Antibody edits against an ImmA/IrrE family metallo-endopeptidase

The target is an ImmA/IrrE family metallo-endopeptidase from Arthrobacter, and the binder is an antibody Fv with a heavy chain (HC) and a light chain (LC), each numbered in order from its first residue.

Target sequence: MLLPGALNGLYDKQTHTIYIDPRLDPPTTRATLVHELVHAERGDTACCDAWFHAKQELTVERAAAMRLISTDDLIAGVRETCDDRHLAAWLEVDLDMLNTRIGILTAAERRVIEEEVDRLGRTA

Starting design, heavy and light chains: VH: EVQLVESGGGLVQPGGSLRLSCAASGFTVDDYYMHWVRQAPGKGLEWVASINLKFDSISYADSVKGRFTISADTSKNTAYLQMNSLRAEDTAVYYCARDPPWSGSILQRLGNPYIAYWGQGTLVTVSS VL: DIQMTQSPSSLSASVGDRVTITCRASQSISYRLAWYQQKPGKAPKLLIYSADTLQSGVPSRFSGSRSGTDFTLTISSLQPEDFATYYCQQSWDLPYTFGQGTKVEIK

Folding the sequences together gives this model.
Amino acid sequence: MLLPGALNGLYDKQTHTIYIDPRLDPPTTRATLVHELVHAERGDTACCDAWFHAKQELTVERAAAMRLISTDDLIAGVRETCDDRHLAAWLEVDLDMLNTRIGILTAAERRVIEEEVDRLGRTA
Amino acid sequence: EVQLVESGGGLVQPGGSLRLSCAASGFTVDDYYMHWVRQAPGKGLEWVASINLKFDSISYADSVKGRFTISADTSKNTAYLQMNSLRAEDTAVYYCARDPPWSGSILQRLGNPYIAYWGQGTLVTVSS
Amino acid sequence: DIQMTQSPSSLSASVGDRVTITCRASQSISYRLAWYQQKPGKAPKLLIYSADTLQSGVPSRFSGSRSGTDFTLTISSLQPEDFATYYCQQSWDLPYTFGQGTKVEIK
Repeated sequence: MLLPGALNGLYDKQTHTIYIDPRLDPPTTRATLVHELVHAERGDTACCDAWFHAKQELTVERAAAMRLISTDDLIAGVRETCDDRHLAAWLEVDLDMLNTRIGILTAAERRVIEEEVDRLGRTA
Repeated sequence: EVQLVESGGGLVQPGGSLRLSCAASGFTVDDYYMHWVRQAPGKGLEWVASINLKFDSISYADSVKGRFTISADTSKNTAYLQMNSLRAEDTAVYYCARDPPWSGSILQRLGNPYIAYWGQGTLVTVSS
Repeated sequence: DIQMTQSPSSLSASVGDRVTITCRASQSISYRLAWYQQKPGKAPKLLIYSADTLQSGVPSRFSGSRSGTDFTLTISSLQPEDFATYYCQQSWDLPYTFGQGTKVEIK
């Protein structure tokens, strides 16, 4: 089903149905599916208030990132590559999902990854 | 072009309240860390607070914790600093700021926010 | 809190001089250090991030280096527009902290 505008996916609570744009590449499809599954698990509905909708989308994005990418996956990935495109491909996610996952690392997680990178002779 | 325009500074009595605004253009406030950094007259720089809505990250300096609240409104593309229970030592120029853009390496993101873009500053004076 | 100690607090120099400013962290901060330039009445400007990486649009006469917990900002040939106050900042741990600043003045 082709989706309107720039939407990659949509969750309709009334029908319990997830719609995914069929034109997406595999990493974007995976990220979009998990994003919509998080909406379904939360019981989210379409919202006409732009401010509330934006907050809802951010919450779902963070939850999806945690589900798709573990801290151990990140540690393994940064040993392989520091390039964001290569790392996203290695993790089988899109760049936006990877960016979100990196951004929500706790201070402890961040230090573990930074120490591993410094031990390998790489800089941030 | 990235632009940050602070407003809301002024003269206030001790114990009073003031809300600073930072209108952003050239980027979306929920995609970046937004910071408040202050500088007392003739003194150095002091980090005050940071927010990133996308990462659900809010942090405060101990000197302002419990009195100041940082927030951001995506629909207005604006960051705020609510300052309550103001003291004379809060007198400073308050700068709104944003972290640098990504350079294509995730490892630079891991280094925590550097402050790349600064507004012009707004003066807050707390005196009787 | 991580204490950042800059030296010197001020210096006087002539156009063309090589200027060196140091910043010492009270603990290891890896490469999580930035350098800022601030002119009177103006907001700070980022010069160097990740200890040694030059920000886009900053002249190549500026450079940064690290030796353990000691960090150095070097201006290879001082220009008239470089007279300002310079600050280091660590971003390793909260609270983010700045050095006290180094004022570079015309001799």

Nobody has measured binding here: the structures, and the effects described below, all come from a structure prediction model.

The first variant is HC G104R + HC R109W, and it should bind the target less tightly than the working design, by prediction. Both residues sit in CDR-H3. In the starting design, the backbone of G104 hydrogen-bonds to the backbone of the target's D84, and R109 packs against the target's I102. With the edits, the model can't settle on a position for either new side chain. Arginine brings a lot of bulk to a spot where glycine had no side chain, which may be part of the problem, but the two edits came together and their effects can't be separated. The working design stays as it was.

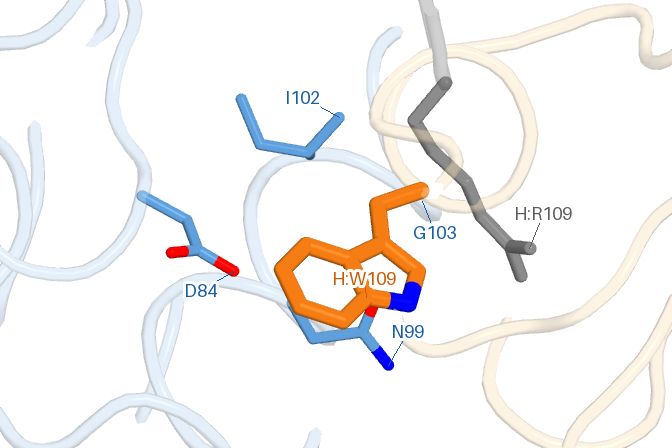
Close-up of HC R109W laid onto the earlier design's pose, near target residues D84, N99, I102 and G103, with the old side chain in gray, the new one in orange and the target in blue. In every panel, a dashed line is a polar contact in that particular model; the description keeps to bonds found in a majority of the models.

Let's talk about LC S50N, in CDR-L2. It isn't predicted to change binding to the target noticeably. S50 has no steady contact with the target, and N50 isn't placed with any confidence either. Both side chains are small and polar, so an exchange at a position that wasn't touching the target probably has little to disturb. The edit is not carried forward.

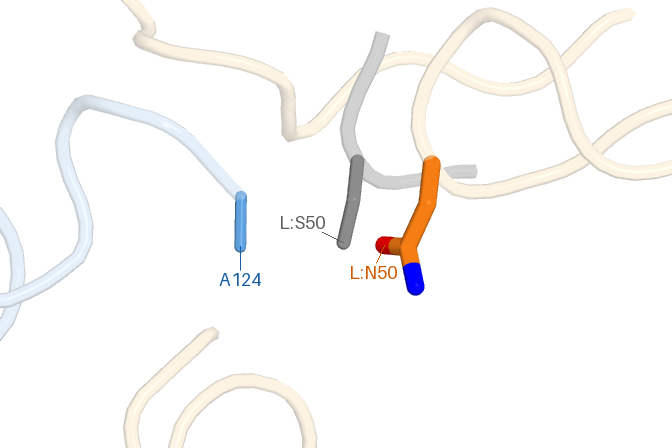
Close-up of LC S50N, with target residue A124.

Next is HC I106R, in CDR-H3. Predicted affinity for the target versus the working design: lower. I106 does two jobs at the start. Its backbone hydrogen-bonds to the backbone of the target's C82, and its side chain packs on D84, L87 and I102. The modelled arginine has no reliable position. L87 and I102 are greasy, so a long, charged side chain is likely a poor replacement for isoleucine, even with the acidic D84 close by. The working design keeps I106.

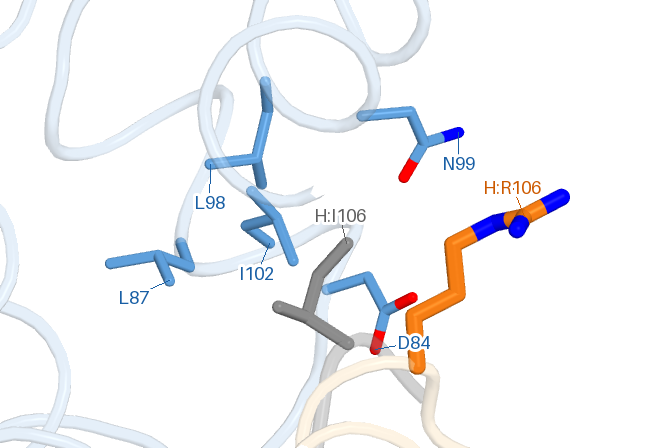
Close-up of HC I106R, with target residues D84, L87, L98, N99 and I102.

The HC L107H variant should bind less tightly than the working design, according to the model. L107 is the next residue along CDR-H3, and it packs on the target's V117. Histidine at this position is not placed confidently. Leucine and valine are both hydrophobic, so the more polar histidine ring may suit V117 less well, though the contacts alone don't prove it. L107 stays.

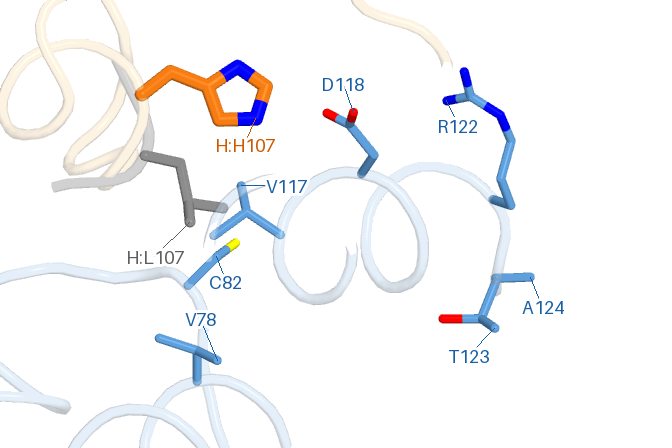
Close-up of HC L107H, with target residues V78, C82, V117, D118, R122, T123 and A124.

Let's talk about HC K54I + LC W92T. Together they are predicted to hurt binding to the target. K54, in CDR-H2, packs on the target's L58, forms a salt bridge with D96 and hydrogen-bonds to R62 through its backbone. W92, in CDR-L3, packs on R111 and E114. Neither replacement gets a trustworthy position. Isoleucine has no charge to offer D96, and threonine is far smaller than tryptophan, so either edit could be costly. Nothing here tells us how the loss is shared. Both original residues are kept.

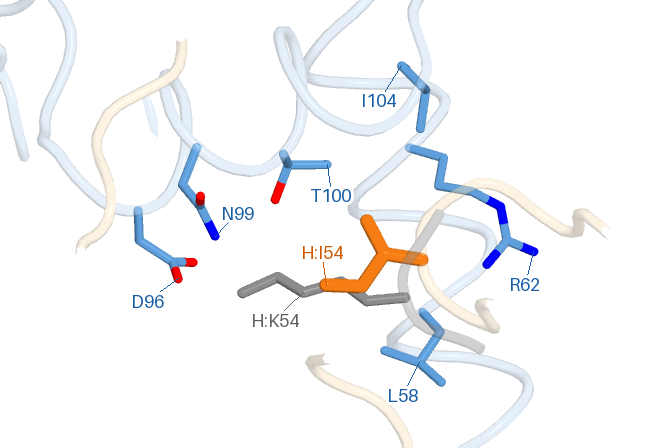
Close-up of HC K54I laid onto the earlier design's pose, with target residues L58, R62, D96, N99, T100 and I104.

Now HC L107N, at a position we have already met. Predicted affinity versus the working design: similar. The asparagine makes only slight contact with the target's C82 and V117, where leucine had packed on V117. Elsewhere, HC F55 gains packing on N99 and HC L110 gains packing on V117. Those neighbors may make up for what the leucine gave. Notice that asparagine is polar too, so polarity alone can't account for the histidine result. The working design still carries L107.

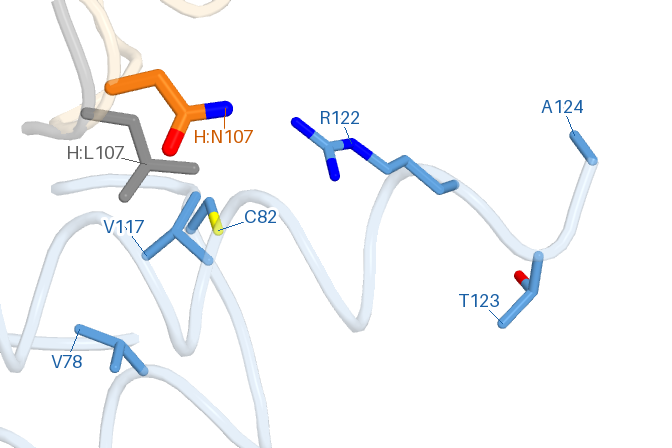
Close-up of HC L107N, with target residues V78, C82, V117, R122, T123 and A124.

The HC K54N + HC L107T variant should probably bind the target less tightly than the working design, though this prediction is less certain than most. Before the edits, K54 has its salt bridge with D96 and L107 packs on V117. Afterward, neither new side chain has a dependable position. Asparagine is neutral, so it can't replace lysine's charge opposite D96, and that may matter. What threonine contributes can't be told from this pair. Neither edit is kept.

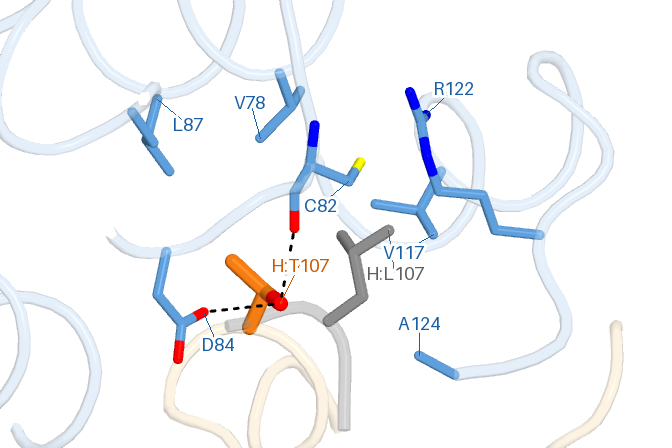
Close-up of HC L107T, with target residues V78, C82, D84, L87, V117, R122 and A124.

Let's talk about HC D56L, in CDR-H2. The model expects it to hurt binding to the target. D56 packs against the target's R62, and the leucine that replaces it has no clear position. Aspartate is negative and R62 is positive, so the likely loss is the charge match, which leucine can't supply. The edit came alone, so the predicted drop belongs to this position. D56 remains in the working design.

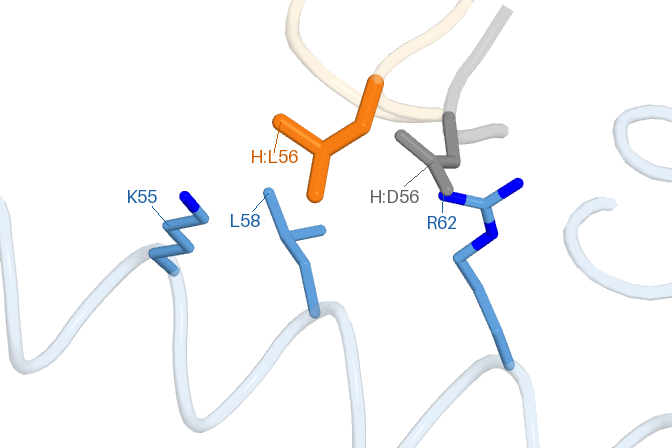
Close-up of HC D56L, with target residues K55, L58 and R62.

Next, HC D56I + LC D93P. Predicted affinity versus the working design: lower. D56 packs on the target's R62 as before, while D93, in CDR-L3, forms a salt bridge with R111. Neither isoleucine nor proline is modelled with confidence. Each edit removes a negative charge that faced an arginine, which is a plausible reason for the loss. The D56L result suggests that position 56 matters by itself, but the share due to D93P stays unknown. The working design is unchanged.

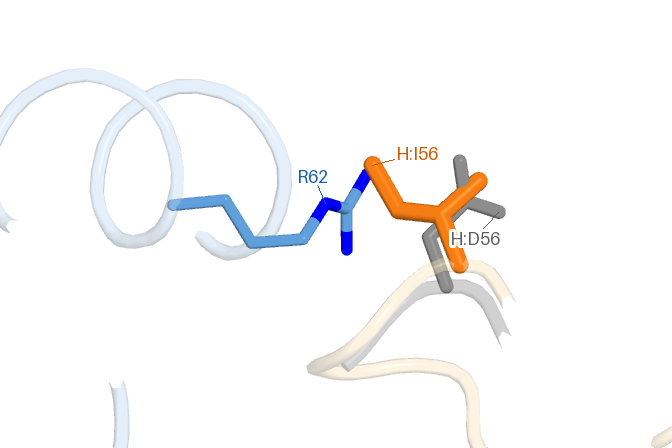
Close-up of HC D56I laid onto the earlier design's pose, with target residue R62.

The HC N52H + HC L110M variant should bind the target more tightly than the working design, by prediction. N52, in CDR-H2, has no steady contact with the target, and neither does H52. L110, in CDR-H3, packs on I102, I113 and E114. M110 keeps all of those and adds L105 and R110, while LC R32 loses its packing on E114. Methionine is long, flexible and hydrophobic, which may help it reach more of this surface. The histidine's effect isn't isolated. Both edits are carried forward.

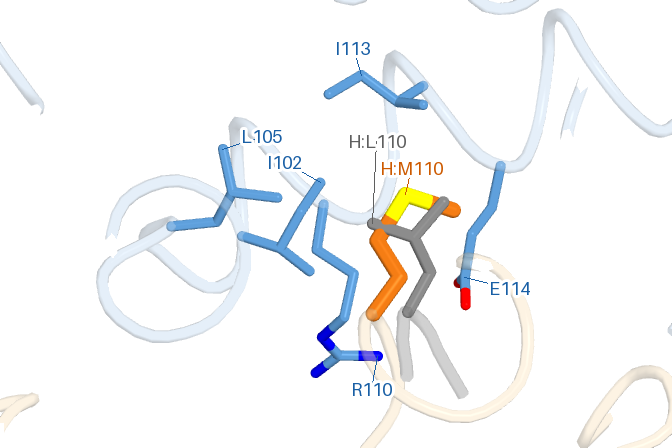
Close-up of HC L110M, with target residues I102, L105, R110, I113 and E114.

Let's talk about HC L53R, in CDR-H2. It isn't expected to change binding to the target much. L53 hydrogen-bonds to the target's R62 through its backbone. That bond is gone in the variant, and R53 only grazes W51, K55, L58 and R62. HC F55 also loses its packing on T100. The new arginine is near two positive target residues, K55 and R62, so any gain from its extra reach may be offset by repulsion. The working design keeps L53.

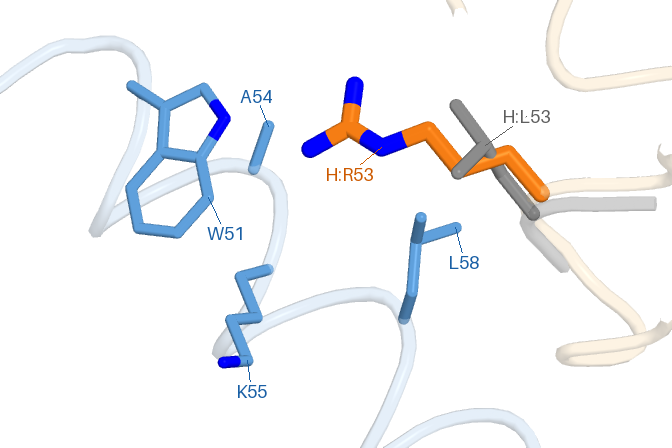
Close-up of HC L53R, with target residues W51, A54, K55 and L58.

Next is HC M110Y, at the methionine now in the working design. Predicted affinity for the target versus the working design: lower. M110 packs on I102, L105, R110, I113 and E114, but Y110 reaches only R110 and E114. Other contacts go as well: HC F55 loses T100, HC L107 loses C82 and LC W92 loses R111. Tyrosine's rigid ring is likely a worse fit than methionine's flexible chain for the greasy I102, L105 and I113. M110 stays.

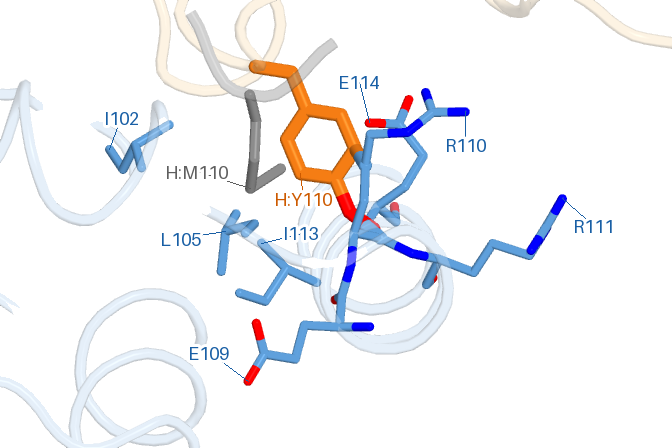
Close-up of HC M110Y, with target residues I102, L105, E109, R110, R111, I113 and E114.

The HC F55K variant should bind the target far less tightly than the working design, in the model's view. F55 sits in CDR-H2 and packs on the target's N99, T100, G103 and I104. The lysine has no convincing position there. An aromatic ring offers a broad, flat surface for packing, while lysine offers a thin chain ending in a charge, and that difference probably explains much of the loss. F55 is retained.

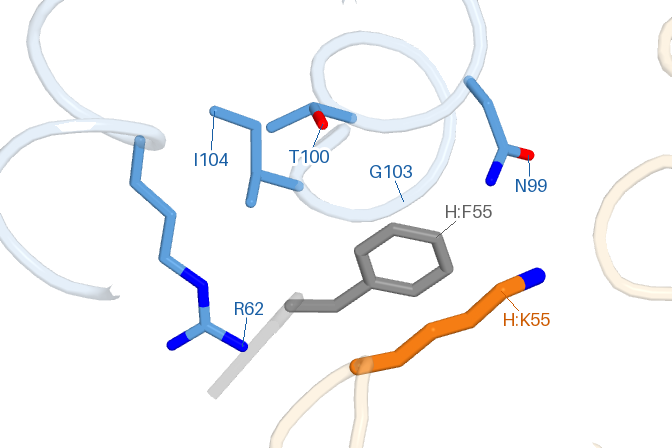
Close-up of HC F55K, with target residues R62, N99, T100, G103 and I104.

Let's talk about HC G104N, back in CDR-H3. It is predicted to help binding to the target. The contacts don't make this obvious. G104's backbone hydrogen bond with D84 is lost, and N104 touches D84 only lightly. LC W92 also loses a backbone hydrogen bond to R110. On the other side, HC I106 gains packing on L95, a hydrophobic pairing that may contribute. The edit is carried forward.

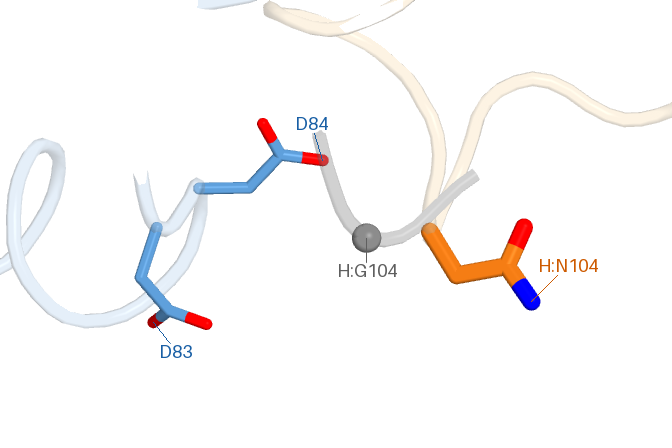
Close-up of HC G104N, with target residues D83 and D84.

Now LC L94S, in CDR-L3. Predicted affinity versus the working design: higher. Neither L94 nor S94 has a steady contact with the target, so any benefit must be indirect. HC K54 gains packing on E61 and LC W92 gains packing on E114, while HC F55 loses I104. Lysine beside an acidic glutamate is a favorable charge pairing, which may be part of the answer, but the contacts don't show how position 94 brings it about. The edit is carried forward.

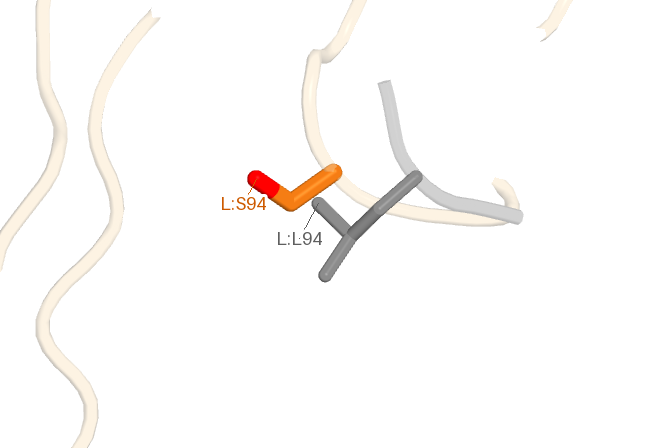
Close-up of LC L94S, with no target residue close enough to be drawn.

The best design overall therefore carries HC N52H, HC G104N, HC L110M and LC L94S. It is predicted to bind far better than the starting design, with moderate confidence in the modelled interface.

Final design, heavy and light chains: VH: EVQLVESGGGLVQPGGSLRLSCAASGFTVDDYYMHWVRQAPGKGLEWVASIHLKFDSISYADSVKGRFTISADTSKNTAYLQMNSLRAEDTAVYYCARDPPWSNSILQRMGNPYIAYWGQGTLVTVSS VL: DIQMTQSPSSLSASVGDRVTITCRASQSISYRLAWYQQKPGKAPKLLIYSADTLQSGVPSRFSGSRSGTDFTLTISSLQPEDFATYYCQQSWDSPYTFGQGTKVEIK

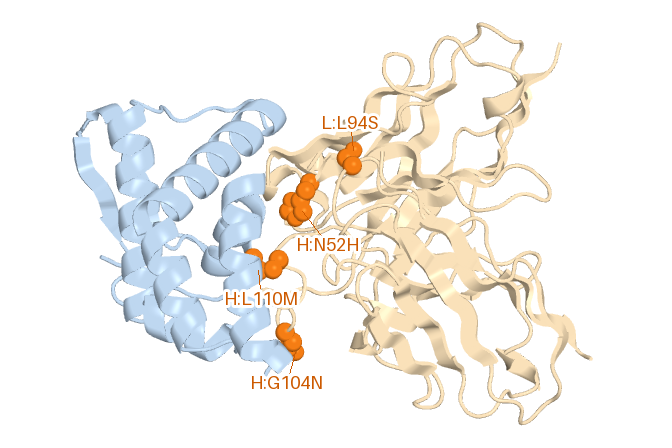
The whole final complex, with the target in pale blue, the binder in pale orange and the side chains that differ from the start as orange spheres.

So what does this target want from a binder, as far as the predictions go? They favor a CDR-H2 that combines charge with an aromatic ring. HC 55 needs phenylalanine's flat surface against N99 and G103, and lysine there looks very costly. HC 56 favors an acid beside R62, not a greasy side chain. HC 54 suits lysine, which pairs with E61 and D96 in the final model. Its neutral replacements did poorly, but only alongside other edits, so that lesson is tentative. HC 53 looks more forgiving.

In CDR-H3, HC 106 favors a hydrophobic side chain among L95, L98 and I102, and arginine is best avoided. HC 110 favors a flexible hydrophobic one such as methionine over tyrosine, though methionine's gain came together with N52H. HC 107 is less clear-cut: leucine is a sound choice, asparagine looks equal and histidine worse. HC 104 accepts asparagine, while arginine is doubtful, having been seen only in a pair.

On the light chain, W92 packs on R111 and E114, R32 pairs with E114 and D52 pairs with R122. These are reasonable to keep, though no edit tested any of them alone. Finally, LC 94 is a reminder that a residue without target contacts can still shift the prediction.